# Nanobody variants against an ASCH domain-containing protein

The target is an ASCH domain-containing protein.

Target sequence: MADLHLALKGEYFDAIKAGTKTEEYRLCTPYWMKRLASPFGLYDRIVLTRGYPHHDDADRRLVLPWQGYTIKQITHPHFGPDPVTVYAIGVRIDDMGHR

Starting nanobody, numbered sequentially along its chain: QVQLVESGGALVQPGGSLRLSCAASGFTGRTIVMRWYRQAPGKEREWVAGILPVGDETKYEDSVKGRFTISRDDARNTVYLQMNSLKPEDTAVYYCAKLVLLSRLSVRNYWGQGTQVTVSS

Folding the sequences together gives this model.
């Protein structure tokens, strides 16, 4: 079983857990390309944490099925004023369909 | 219209066996992997098993290894889950999932509606 682990700032984790944030962004860097753009899509789950909690802190840990990603261009305050290209990783709590 | 349809869920006694089916239709992208997940009431959805579309490489969650077998029939666009030595802990809705490369920019996971498996005396 292969897990993608992401540690998140509290506000982003809380929004995902609440269902209001459905994508998590990572810049399209060589590091993320190696971790995400596999010819076989090897992740089975995505494991999200609120910071770096103790391993038994279930309230700060969220485990979702792997949902894939889309590569797209965004402008986001976290990345500055210019558009950047990102992996938009699916983090939907109740991923039962598409919009 | 893409569609995944699970079938074969039933009520069985402990120690029994079931075979679940997941029929796929309407997909145009390249399949990366097909998987089974399950969800018991009040619990998170758990990964159970996966199979690659080429080479028949399979993976299993530890608690089902040796009891469950994932397989596929490419001619019927169908994935199976053979479940043997069933336990009450295996009670859940079982979901089929298909991870698809839609384009060089998009990898997407698709779900079926689920099929209920109940293991009870």
């Amino acid at each position: 079983m292969a897990d993608l682990h992401l540690a998140l700032k509290g506000e982003y984790f809380d929004a995902i857990k609440a269902g209001t944030k459905t994508e998590e962004y990572r810049l399209c860097t060589p590091y993320w390309m190696k971790r995400l753009a596999s010819p076989f899509g090897l992740y089975d789950r995505i494991v999200l944490t609120r910071g770096y909690p103790h391993h038994d802190d279930a309230d700060r840990r969220l485990v979702l099925p792997w949902q894939g990603y889309t590569i797209k261009q965004i402008t986001h305050p976290h990345f500055g004023p210019d558009p950047v290209t990102v992996y938009a990783i699916g983090v939907r709590i109740d991923d039962m369909g598409h919009r | 219209q893409v569609q995944l349809v699970e079938s074969g869920g039933a009520l069985v006694q402990p120690g029994g066996s079931l075979r679940l089916s997941c029929a796929a239709s309407g997909f145009t992208g390249r399949t990366i992997v097909m998987r089974w997940y399950r969800q018991a009431p009040g619990k998170e959805r758990e990964w159970v098993a996966g199979i690659l579309p080429v080479g028949d490489e399979t993976k299993y969650e530890d608690s089902v290894k040796g009891r469950f077998t994932i397989s596929r029939d490419d001619a019927r666009n169908t994935v199976y889950l053979q479940m043997n030595s069933l336990k009450p802990e295996d009670t859940a809705v079982y979901y089929c999932a298909k991870l698809v490369l839609l384009s060089r920019l998009s990898v997407r996971n698709y779900w079926g509606q689920g099929t209920q498996v109940t293991v009870s005396s």

All structures here are models, and every effect on binding is computed from them rather than measured.

## 1. N109K

The CDR3 swap N109K is expected to reduce affinity sharply. In the starting design, binder Asn109 rests against target Gln67, and their backbones share a hydrogen bond. With lysine, the nanobody cannot be placed reliably on the target. Lysine has the same backbone groups, so its length or charge is the likelier problem. The starting design remains the current lead.

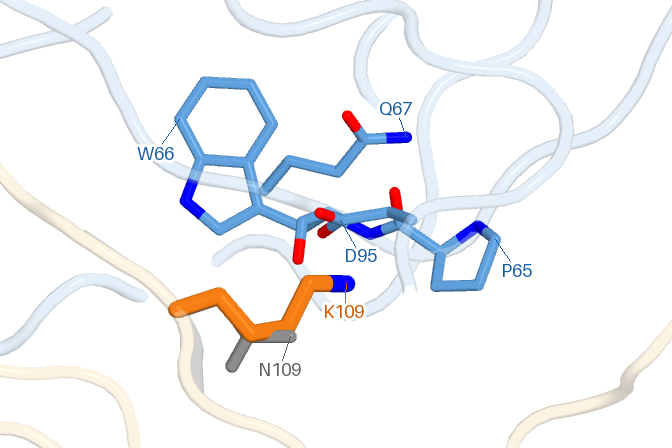
N109K laid onto the starting design's pose, with the old side chain in gray, the new one in orange and target Pro65, Trp66, Gln67 and Asp95 in blue. Dashes in these pictures mark polar contacts in a single prediction; the text goes by what most predictions agree on, which may be fewer bonds.

## 2. L101R

Predicted binding is stronger with L101R in CDR3. Binder Leu101 has no consistent partner, whereas Arg101 forms a hydrogen bond with target Tyr69. Arginine's reach and polar tip plausibly let it use a site that leucine cannot. Binder Arg108 loses its packing against target His98, but the variant still comes out ahead and becomes the current lead.

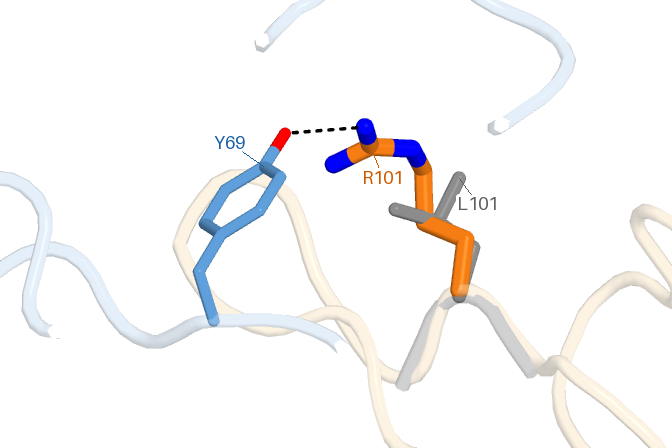
L101R beside target Tyr69.

## 3. G55S/V107I

This variant pairs G55S in CDR2 with V107I in CDR3 and is expected to be a weaker binder than the current lead. Neither glycine nor serine at binder position 55 engages the target consistently. Ile107 keeps valine's packing against target Gly68 and Tyr69 and its backbone hydrogen bond with Tyr69, while binder Ser106 gains a hydrogen bond to target Thr70. These contacts do not explain the decline, and neither swap is kept.

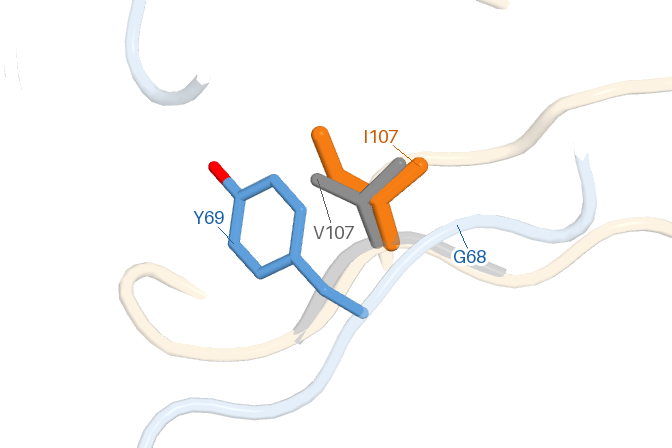
V107I with target Gly68 and Tyr69.

## 4. S106R

S106R, in CDR3, leaves predicted affinity about the same. Serine and arginine both only graze target Tyr69 and Thr70, which suggests that the extra length and charge find little use here. Elsewhere, binder Trp47 gains packing against target Arg45, with no clear net benefit. The current lead keeps Ser106.

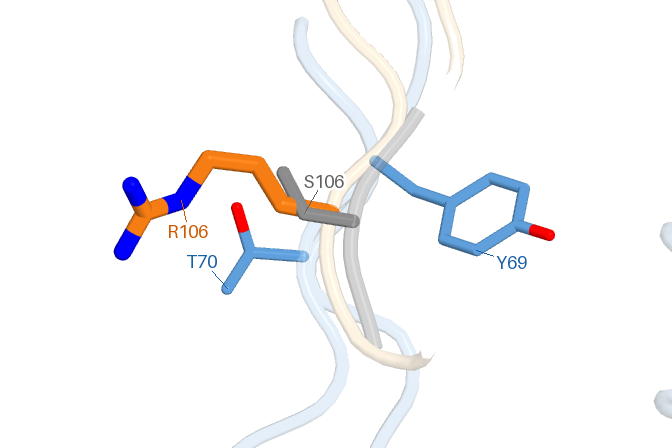
S106R near target Tyr69 and Thr70.

## 5. R35D

The CDR1 charge reversal R35D is computed to be highly unfavorable. Binder Arg35 forms a salt bridge with target Asp44 and a hydrogen bond to the backbone of target Tyr43. The aspartate variant yields no dependable model of the complex. A short acidic side chain would give up both interactions and probably repel Asp44. Arg35 is retained.

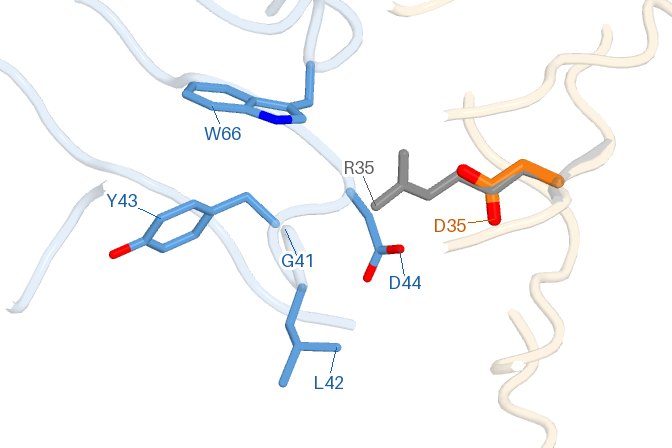
R35D laid onto the current lead's pose, with target Gly41, Leu42, Tyr43, Asp44 and Trp66.

## 6. N109H

With N109H in CDR3, predicted binding is much weaker. Binder Asn109 packs against target Gln67 and pairs with its backbone, but the histidine variant's position on the target is uncertain. Histidine is usually uncharged, so this result and the lysine one together point to size or shape more than charge alone. The swap is dropped.

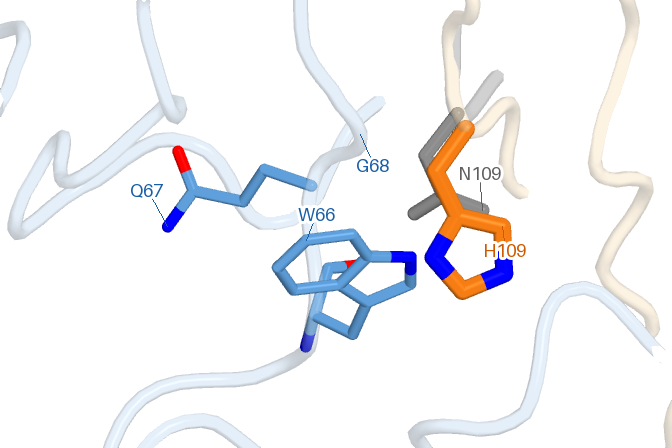
N109H with target Trp66, Gln67 and Gly68.

## 7. L99S/V107F

Together, the CDR3 swaps L99S/V107F are expected to reduce affinity greatly. In the current lead, Leu99 lies against target Trp66, and Val107 sits on target Gly68 and Tyr69. No convincing bound arrangement emerges for the variant. Serine may offer the tryptophan too little nonpolar surface, and phenylalanine may crowd the target backbone, but the effects cannot be separated here. Neither swap carries forward.

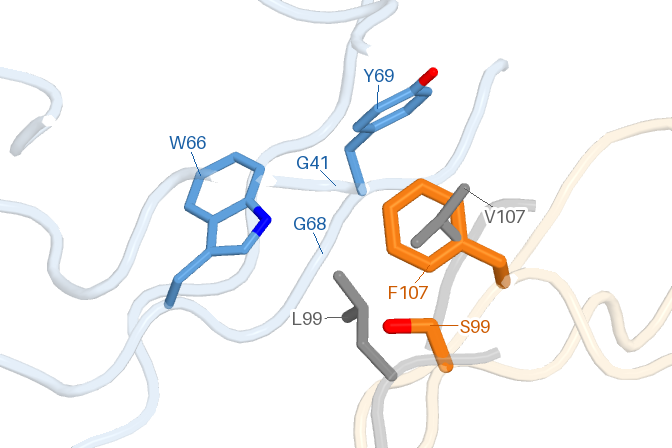
L99S/V107F with target Gly41, Trp66, Gly68 and Tyr69.

## 8. L99E/Y110S

The variant carrying L99E/Y110S, both in CDR3, is expected to be a far weaker binder. Binder Leu99 packs against target Trp66, while binder Tyr110 only brushes target His98. After the swaps, the model is too uncertain to assign contacts. Placing a charge at a hydrophobic contact is a plausible cause, though losing the tyrosine ring may also matter. The current lead is unchanged.

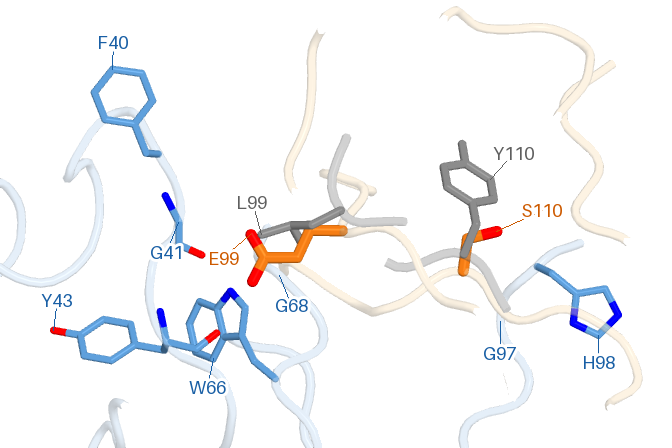
L99E/Y110S laid onto the current lead's pose, with target residues including Phe40, Tyr43, Trp66 and His98.

## 9. L105M/V107F

Predicted binding is far weaker for the CDR3 pair L105M/V107F. Binder Leu105 and Val107 make backbone hydrogen bonds with target Ile71 and Tyr69, respectively, and pack along that strand. The variant has no trustworthy placement. V107F is common to this variant and variant 7, which casts suspicion on its bulky ring, although neither isolates it. Both swaps are set aside.

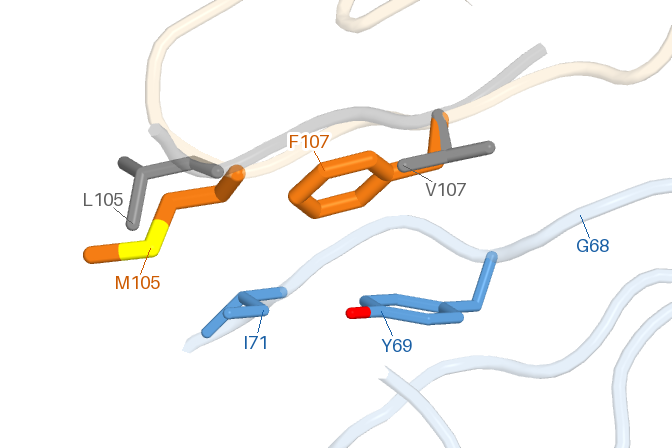
L105M/V107F with target Gly68, Tyr69 and Ile71.

## 10. L99G

On its own, L99G in CDR3 is computed to be strongly unfavorable. Glycine removes the side chain that meets target Trp66, and the complex is no longer modelled with confidence. Lost hydrophobic packing would fit this result as well as the serine and glutamate variants, and glycine may also loosen the loop. Leu99 stays.

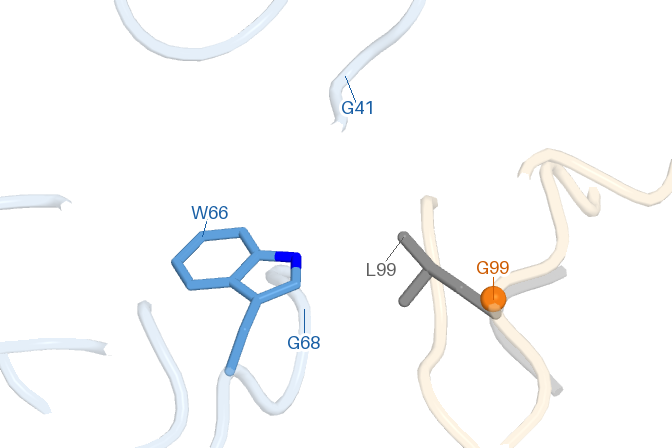
L99G with target Gly41, Trp66 and Gly68.

## 11. V107N

A large drop in affinity is expected from V107N in CDR3. Binder Val107 covers target Gly68 and Tyr69 beside its backbone hydrogen bond to Tyr69, whereas the asparagine variant has no well-defined binding mode. The two side chains are similar in size, so the site appears to need valine's nonpolar surface or its beta-branched shape, which suits an extended backbone. The swap is not kept.

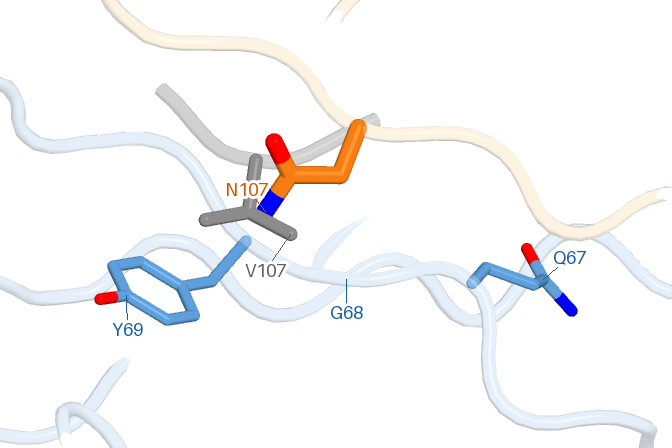
V107N with target Gln67, Gly68 and Tyr69.

## 12. I32L

The CDR1 swap I32L is expected to enhance affinity. Binder Ile32 only skims target Phe40 and Gly41, while Leu32 packs against Leu42 in the same target loop. Moving the side-chain branch farther from the backbone seems to give a better hydrophobic fit at the same size. This variant, which also carries L101R, becomes the current lead, and its Trp47 gains packing against target Arg45.

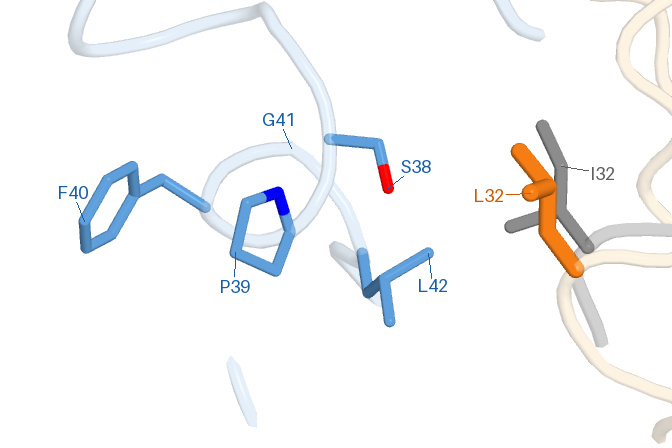
I32L with target Ser38, Pro39, Phe40, Gly41 and Leu42.

## 13. R104M/V107L

R104M/V107L, both in CDR3, is computed to be unfavorable. Binder position 104 has only glancing contact with target Ile71 as either arginine or methionine. Leu107 preserves the packing against target Gly68 and Tyr69 and the backbone hydrogen bond, so the contacts leave the loss unexplained. A preference for compact valine fits every variant at 107, but R104M may contribute. Neither swap is adopted.

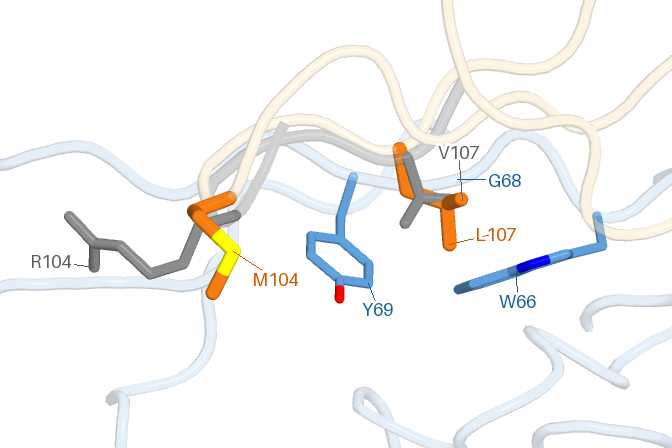
R104M/V107L with target Trp66, Gly68 and Tyr69.

## 14. N109M

With N109M in CDR3, the nanobody is expected to be a much weaker binder. Asn109 lies against target Gln67 in the current lead, and methionine leaves the bound orientation unresolved. Charged, aromatic and nonpolar replacements all fare poorly at this position. Each is larger than asparagine, suggesting limited room or a need for its short amide. Asn109 is retained.

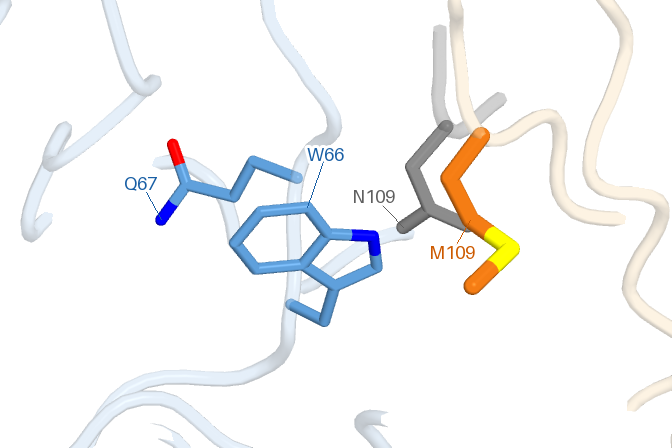
N109M with target Trp66 and Gln67.

## 15. S106R

Applied to the current lead, which now includes Leu32, S106R makes no appreciable difference to predicted binding. Either side chain at this CDR3 position makes only faint contact with target Tyr69 and Thr70. The matching result in two backgrounds suggests that arginine is tolerated but adds little. Ser106 stays.

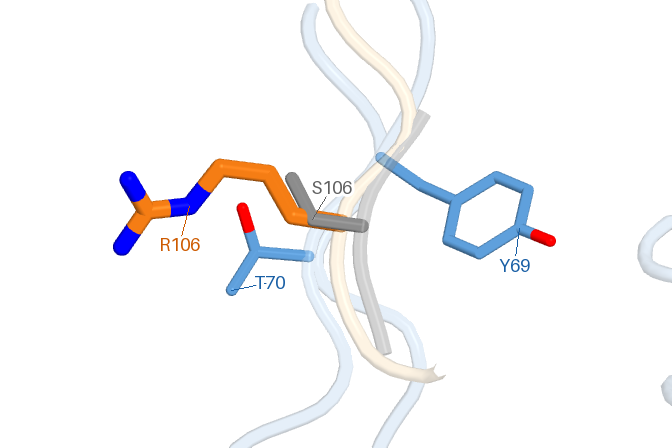
S106R alongside target Tyr69 and Thr70.

## 16. V33A/L52Y

Combining V33A in CDR1 with L52Y in CDR2 is computed to be favorable. Binder position 33 has no persistent target contact before or after. Leu52 only brushes target Leu42, whereas Tyr52 forms a hydrogen bond with target Asp44. A tyrosine hydroxyl suits a carboxylate and could explain the gain, but the smaller Ala33 might help indirectly, so the credit belongs to the pair. Both swaps are kept.

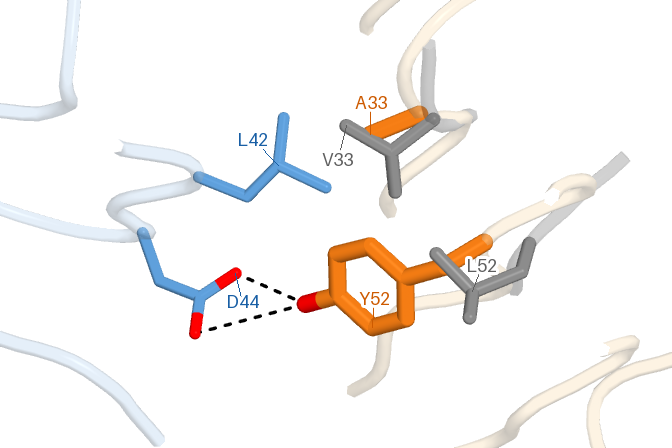
V33A/L52Y with target Leu42 and Asp44.

## Final design

The best design overall carries I32L/V33A/L52Y/L101R. Its interface is modelled with confidence, and it is expected to be a much stronger binder than the starting nanobody.

Final sequence: QVQLVESGGALVQPGGSLRLSCAASGFTGRTLAMRWYRQAPGKEREWVAGIYPVGDETKYEDSVKGRFTISRDDARNTVYLQMNSLKPEDTAVYYCAKLVRLSRLSVRNYWGQGTQVTVSS

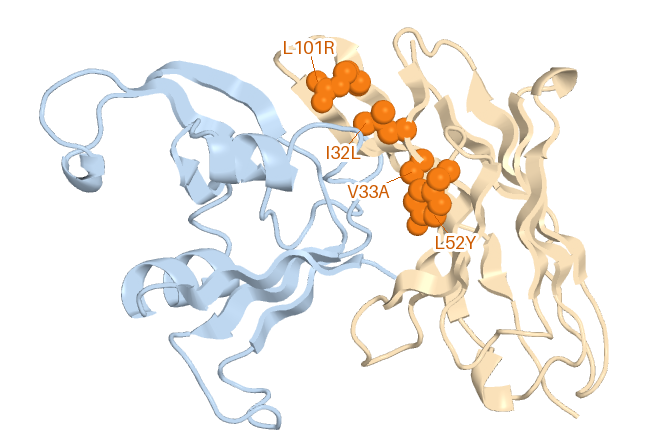
The whole final complex, with the target in pale blue, the binder in pale orange and the side chains that differ from the start as orange spheres.

## What this target wants from a binder

The predictions favor a CDR3 that runs along target Gln67 to Ile71, with backbone hydrogen bonds from binder Leu105, Val107 and Asn109. Compact, nonpolar valine is preferred at 107 and the short asparagine amide at 109. Nearby, hydrophobic Leu99 covers target Trp66, and the long, polar Arg101 reaches target Tyr69.

Around target Asp44, the models favor positive charge and hydrogen-bond donors: binder Arg35 for the salt bridge and Tyr52, assessed only together with Ala33. Leucine suits binder position 32, against target Ser38 and Leu42. The framework adds contacts that no variant tests. Binder Tyr37, Arg45 and Trp111 gather on target Pro65, and binder Trp47 meets target Met1, Asp44 and Arg45.

On the binder, the predictions argue against an acid at 35, small or polar residues at 99 and larger side chains at 109. They also disfavor asparagine at 107, and probably anything bulkier than valine there. Arginine at 106 offers no expected gain.